# Side-chain swaps in an antibody Fv against a Defective in cullin neddylation protein

The starting design is an antibody Fv with no reliably modelled position on its target, a Defective in cullin neddylation protein from Pentapetalae. The sequence used here may cover only one domain of that protein.

Target sequence: MRKHYLSQFLSLFMLLSPFFPGSEEKQKSIDIESICQLLDLVLGSHFQAQVDYFNEYLKIQSDYKVINMDQWMGFYRFCNEISFPDFSNYDPELAWPLILDNFVEWMRAERT

Starting design: VH: QVQLVQSGAEVKKPGASVKVSCKASGYISKNDLIHWVRQAPGQGLEWMGYIHIKNGYAKYNEKFRGKATMTSDTSASTAYMELSSLRSDDTAVYYCARSKYVINPMDYWGQGTTVTVSS VL: DIVMTQSPSTLSASVGDRVTITCKASQDVYKFLAWYQQKPGKAPKLLISDATSLQSGVPSRFSGSGSGTEFTLTISSLQPDDFATYFCQQYFNLLNTFGQGTKLEIK

Computed backbone of the complex, before any changes:
Amino acid sequence: MRKHYLSQFLSLFMLLSPFFPGSEEKQKSIDIESICQLLDLVLGSHFQAQVDYFNEYLKIQSDYKVINMDQWMGFYRFCNEISFPDFSNYDPELAWPLILDNFVEWMRAERT
Amino acid sequence: QVQLVQSGAEVKKPGASVKVSCKASGYISKNDLIHWVRQAPGQGLEWMGYIHIKNGYAKYNEKFRGKATMTSDTSASTAYMELSSLRSDDTAVYYCARSKYVINPMDYWGQGTTVTVSS
Amino acid sequence: DIVMTQSPSTLSASVGDRVTITCKASQDVYKFLAWYQQKPGKAPKLLISDATSLQSGVPSRFSGSGSGTEFTLTISSLQPDDFATYFCQQYFNLLNTFGQGTKLEIK
């Protein structure tokens, strides 16, 4: 099951690349509305809770208007490696994209 | 302390609409959510949705999409819920309730607004 | 939707009794479960958050336990003020759902 989602993720990501002309950084970013739909499509069946909460965070935050490939791949790794919903093994001092540090902080805020 | 004060009871005819208000006072965080919860006579609690006060983003229980419209006035610290095309089975007490973030319980509740729909 | 099922629907008890109310979730909600008390004509009041954490001002005779799919609310020595309807609620997913309620009546 996990191998099928990894293969599907990479295939879908490669299909999206043809929709962005050139290799400029601006062309490799996806707006919040589109990325939420894509996350539902690619990861929703396997990581439904994580995707639902991350999409909610993306819709209510104002720091990010687009998502780049590093953030996209980082979220996929986050879903596979980080304990959800307690985030007990998440370490912000490790090399996670900053958007995920912010997401984890948002999920933890005023809970302890 | 947080306090939620709701608008007064409403009596409406079928087909009308009603707009219920929920004014928040006291310490309100920019990330607070206002939930709307329905309780029909003699029944349990039913979650209708929430609105994020700061940015007006609303999430609905699909059962109430198209029936309920949630809005906010950030400057007045007030949330609103409008019910359209009222029917007799919309008769209920409507509560607003606060939570700090999306994965938190409802720690403060308004007093409830009774909406009665009768012909 | 995550369905929350409470049992029993009605419970008769006497002052001084130990009372237990059960809440079952149709899928794992981890620790993200709250208990509310509601008296007739009044808004619900939060008693317990995160399955076990007692809210400020709630008497210590109230306690919560469980995680995952099974949760209990316990009142160790029932007082006259405790006769009310009790609701569980999950807040693990964005769709928030309540149990159907348990009415605690005086025997």

All structures and binding effects described here are computed, and none is measured. Binder residues are labelled HC (heavy chain) or LC (light chain), and numbering runs sequentially along each chain instead of following an antibody scheme. Each mutant is made from and compared with the template, the best design up to that point.

## HC Y57H and HC V102T

Pairing HC Y57H in CDR-H2 with HC V102T in CDR-H3 lowers predicted affinity. The first swap gives a smaller, more polar ring, and the second replaces a methyl group with a hydroxyl. Neither mutant nor template is placed reliably, so contacts cannot explain the result.

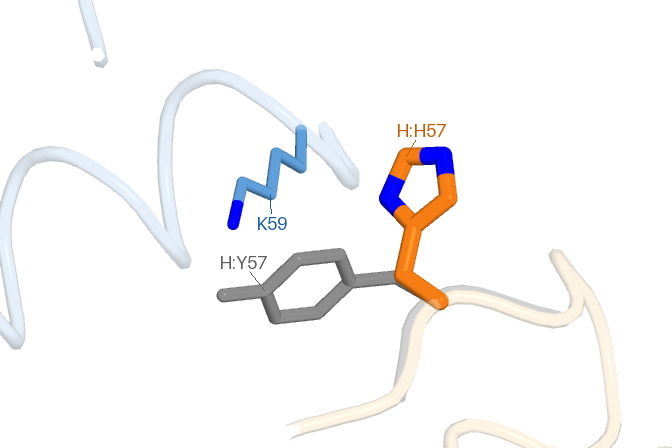
HC Y57H with target K59, the old binder overlaid on the new pose, showing the old side chain in gray, the new one in orange and the target residue in blue. Throughout, dashed lines are the polar contacts of just the one model drawn; the text goes by what most predictions agree on, which may be fewer bonds.

## HC N104V and LC Y91T

The mutant with HC N104V in CDR-H3 and LC Y91T in CDR-L3 is predicted to bind more weakly. An amide and an aromatic ring both give way to small, beta-branched side chains. Either could alter loop shape, but there is no dependable pose to check this against.

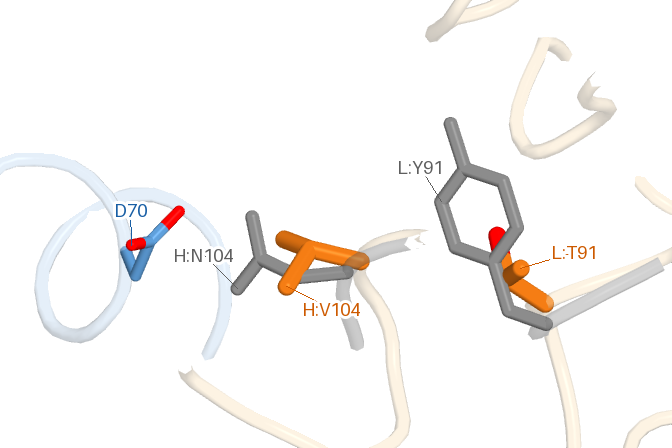
HC N104V and LC Y91T with target D70, the old binder overlaid on the new pose.

## HC Y57E and LC F92Y

Together, HC Y57E and LC F92Y give a predicted loss. CDR-H2 trades a ring for a negative charge, while the CDR-L3 ring gains a hydroxyl. The binding mode stays uncertain, and the two effects cannot be separated.

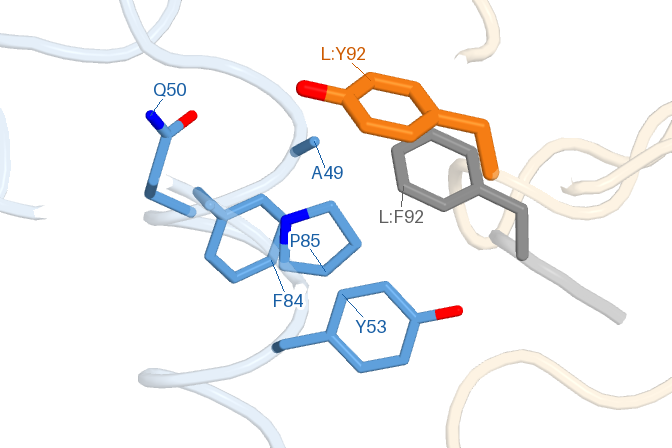
LC F92Y with target A49, Q50, Y53, F84 and P85.

## HC Y50V

HC Y50V, in CDR-H2, is inferior by the score. Valine lacks the reach, ring and hydroxyl of tyrosine. Any of these may matter, although no trustworthy contacts are available before or after the swap.

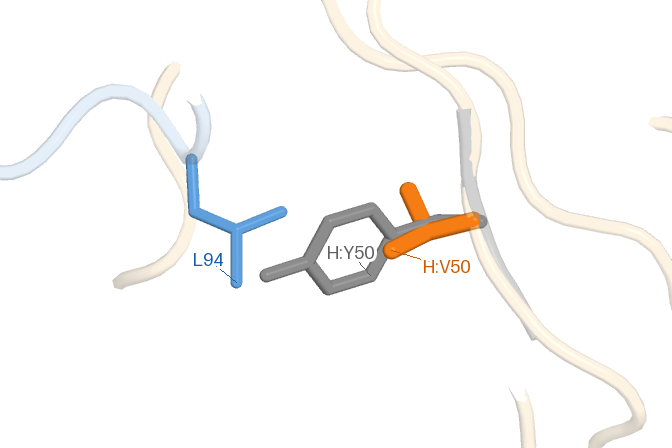
HC Y50V with target L94, the old binder overlaid on the new pose.

## LC L94T

With LC L94T in CDR-L3, the Fv is expected to be a weaker binder. Threonine is shorter and more polar than leucine, so lost hydrophobic surface is a plausible cause, though the pose remains unresolved.

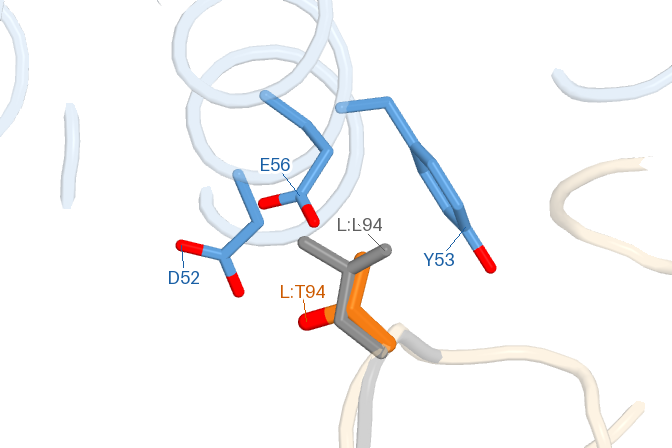
LC L94T with target D52, Y53 and E56.

## LC F92L

Predicted affinity is lower with LC F92L. This CDR-L3 position stays hydrophobic but loses its flat ring, which suggests that size or aromatic shape matters. That inference rests on chemistry, as the placement is again unreliable.

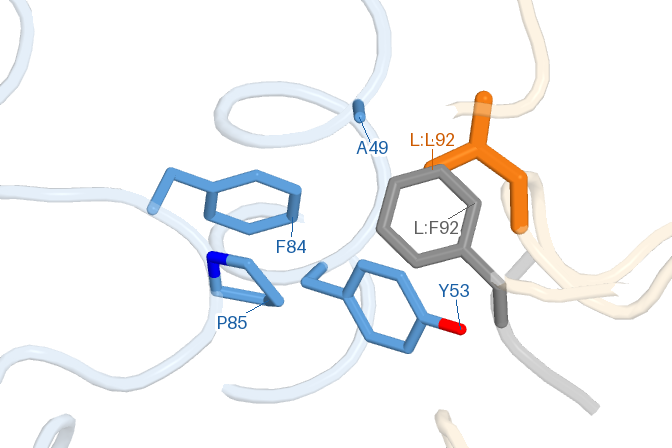
LC F92L with target A49, Y53, F84 and P85.

## LC F32Q and LC D50W

Combining LC F32Q in CDR-L1 with LC D50W in CDR-L2 brings a predicted loss. One site exchanges a ring for a polar amide, and the other a small acid for a bulky indole. The modelled complex is too uncertain to show what causes the loss.

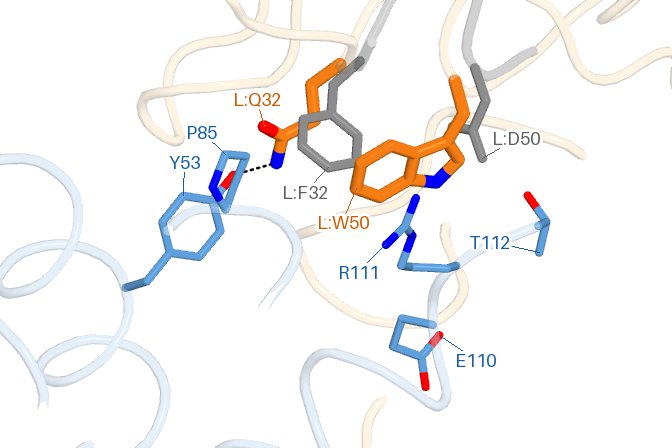
LC F32Q and LC D50W with target Y53, P85, E110, R111 and T112.

## LC L94P

The LC L94P mutant is predicted to bind more weakly and has no settled pose. Proline restricts the CDR-L3 backbone, but because threonine also scores lower here, the simpler inference is that both miss the nonpolar bulk of leucine.

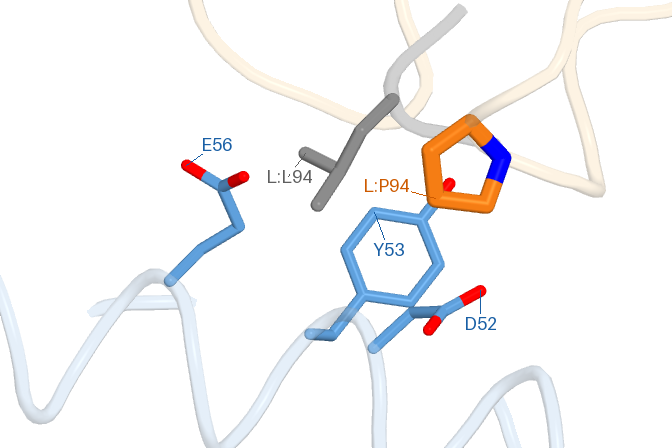
LC L94P with target D52, Y53 and E56.

## HC N104L and LC Y30L

HC N104L in CDR-H3 with LC Y30L in CDR-L1 is inferior by the score. Both swaps remove groups able to hydrogen bond, but no credible contacts link this to the outcome. The starting design remains the template.

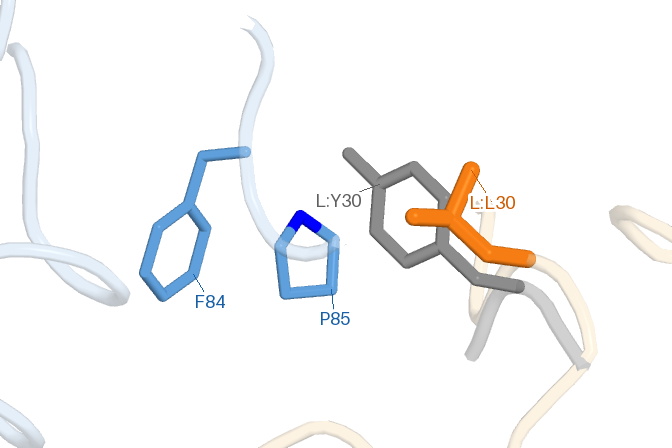
LC Y30L with target F84 and P85.

## HC I103L

HC I103L, in CDR-H3, raises predicted affinity. The Fv now adopts a well-defined pose, with HC L103 resting against target Y53 and M107 and its backbone hydrogen bonding to target R111. Leucine matches isoleucine in size but branches farther from the backbone, which may help the loop settle onto this nonpolar patch. The old contacts are too uncertain for comparison. This mutant becomes the template.

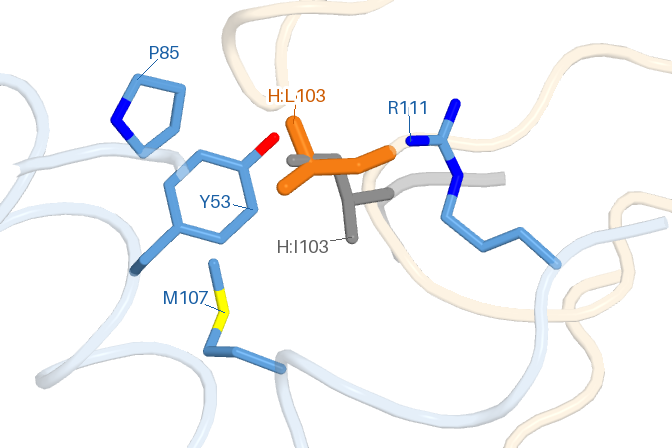
HC I103L with target Y53, P85, M107 and R111.

## HC V102M and LC N93S

With HC V102M in CDR-H3 and LC N93S in CDR-L3 added, the Fv is predicted to bind more tightly. HC V102 lies against target Y53 and W106, and the longer, flexible methionine keeps both contacts while also reaching target E56. LC position 93 only grazes target Y53, whether asparagine or serine. Elsewhere, HC L103 gains packing against target R111, and HC N55 loses its hydrogen bond to the backbone of target I60.

The extra reach of methionine is a plausible explanation, but neither swap is tested alone, so the credit belongs to the pair. Both are carried forward.

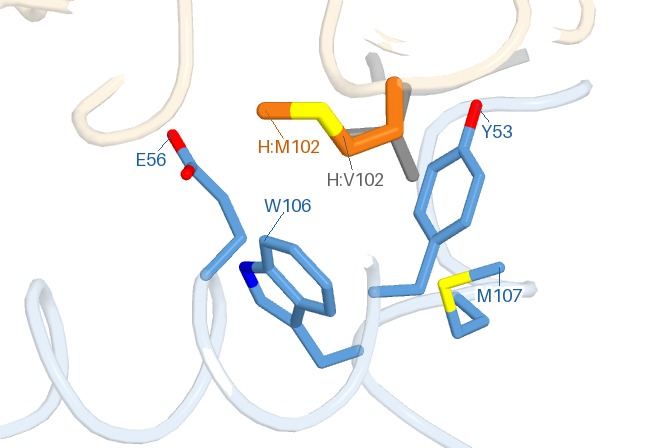
HC V102M with target Y53, E56, W106 and M107.

## HC N31Y and LC F92N

HC N31Y in CDR-H1 with LC F92N in CDR-L3 produces a large predicted loss. In the template, HC N31 just brushes target I60 and W106, whereas LC F92 nestles against target A49, F84 and P85 and hydrogen bonds through its backbone to target Y53. The mutant can no longer be placed reliably.

A small polar amide seems a poor match for that hydrophobic patch, consistent with the earlier predicted loss for LC F92L. The bulky tyrosine at HC position 31 could also crowd the interface. Neither swap is kept.

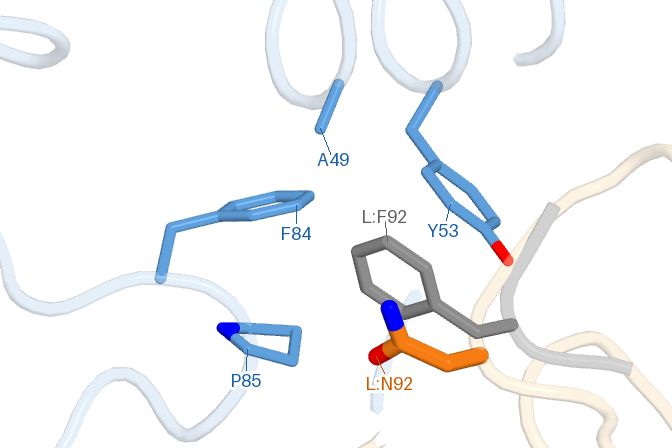
LC F92N with target A49, Y53, F84 and P85.

## LC F32Y

LC F32Y leaves predicted affinity about the same. Either ring at this CDR-L1 position lies against target P85 and R111, and the added hydroxyl appears to find no new partner. The template retains phenylalanine.

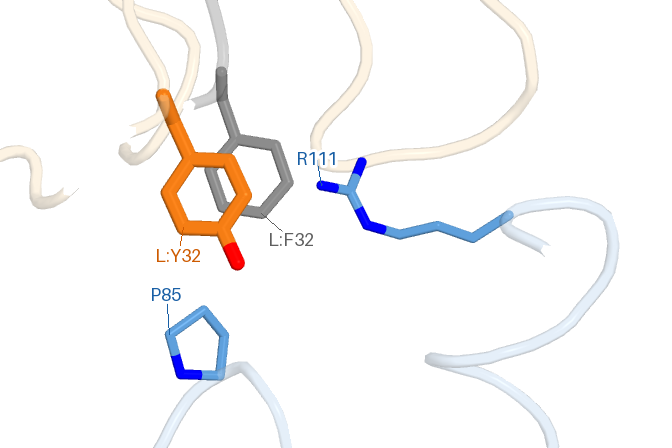
LC F32Y with target P85 and R111.

## HC Y57F and LC K31D

The mutant carrying HC Y57F in CDR-H2 and LC K31D in CDR-L1 is expected to be a much weaker binder. In the template, HC Y57 lies across target E56, K59 and I60, and LC K31 sits near the similarly charged target R111. After the swaps, the pose becomes uncertain.

These contacts do not readily explain the loss, since phenylalanine keeps the ring and aspartate should relieve the repulsion. The tyrosine hydroxyl may matter, or the new acid may be unfavorable in its surroundings. The template is unchanged.

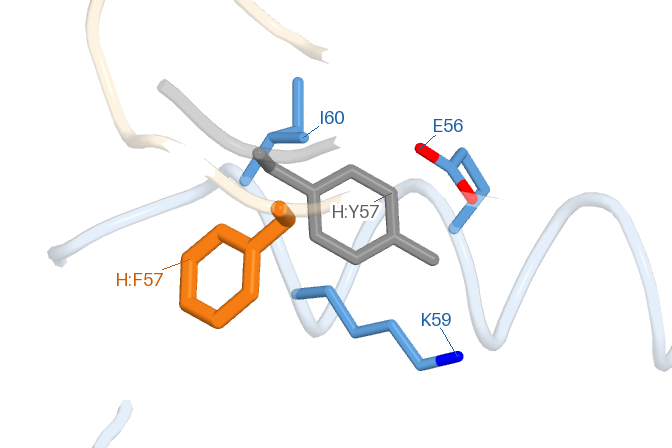
HC Y57F with target E56, K59 and I60.

## HC Y101H

HC Y101H, in CDR-H3, yields a large predicted gain. Tyrosine contacts target W106, A109 and E110, and histidine preserves this packing while adding a hydrogen bond to the backbone of target W106. The smaller ring probably positions a nitrogen for a bond that the tyrosine hydroxyl is poorly placed to make.

The interface also adjusts elsewhere: HC N55 comes to rest on target I60, while HC L103 and LC F32 give up their packing against target R111. The swap is retained.

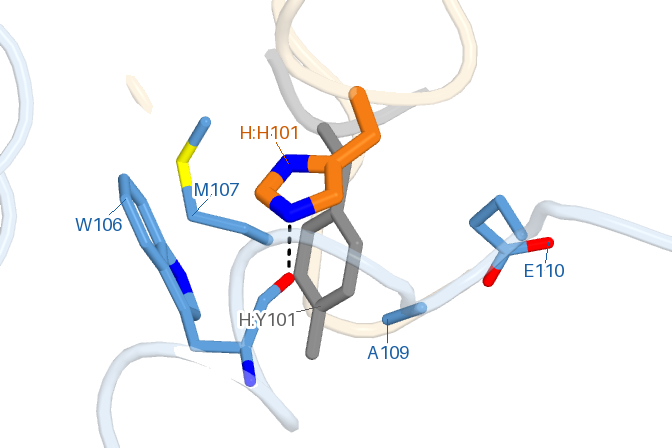
HC Y101H with target W106, M107, A109 and E110.

## HC Y101H, HC V102M, HC I103L and LC N93S combined

The best design of the series carries these four swaps. It is predicted to bind far more tightly than the starting design, and its interface is modelled with confidence.

Final design: VH: QVQLVQSGAEVKKPGASVKVSCKASGYISKNDLIHWVRQAPGQGLEWMGYIHIKNGYAKYNEKFRGKATMTSDTSASTAYMELSSLRSDDTAVYYCARSKHMLNPMDYWGQGTTVTVSS VL: DIVMTQSPSTLSASVGDRVTITCKASQDVYKFLAWYQQKPGKAPKLLISDATSLQSGVPSRFSGSGSGTEFTLTISSLQPDDFATYFCQQYFSLLNTFGQGTKLEIK

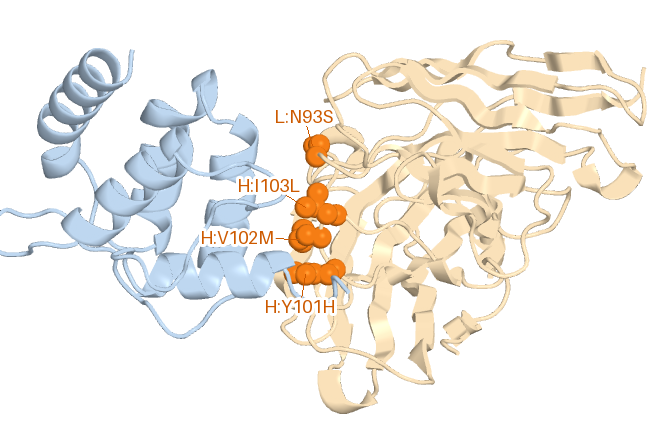
The whole final complex, with the target in pale blue, the binder in pale orange and the side chains that differ from the start as orange spheres.

## What the predictions favor for this target

The predictions favor a CDR-H3 fitted closely to the surface around target Y53 and W106. This means a compact, hydrogen-bonding ring at HC 101 and leucine in preference to isoleucine at HC 103. A long, flexible nonpolar side chain also appears to suit HC 102, although methionine is introduced only alongside LC N93S.

On the light chain, the preferred residues are phenylalanine at LC 92, against target A49, F84 and P85, and leucine at LC 94, against target D52, Y53 and E56. Rings at LC 30 and LC 32 cover target P85, with phenylalanine and tyrosine scoring alike at LC 32. CDR-H2 supplies polar partners for target E56: hydrogen bonds from HC Y50 and HC H52 and a salt bridge from HC K59. The latter two positions are never varied.

The single swaps argue against shrinking HC Y50, LC F92 or LC L94. Changes at HC Y57 and HC N104 also accompany predicted losses, but only in pairs, so the case for keeping those residues is less direct. Reversing the charge of LC K31 to complement target R111 likewise finds no support in the one paired mutant that includes it.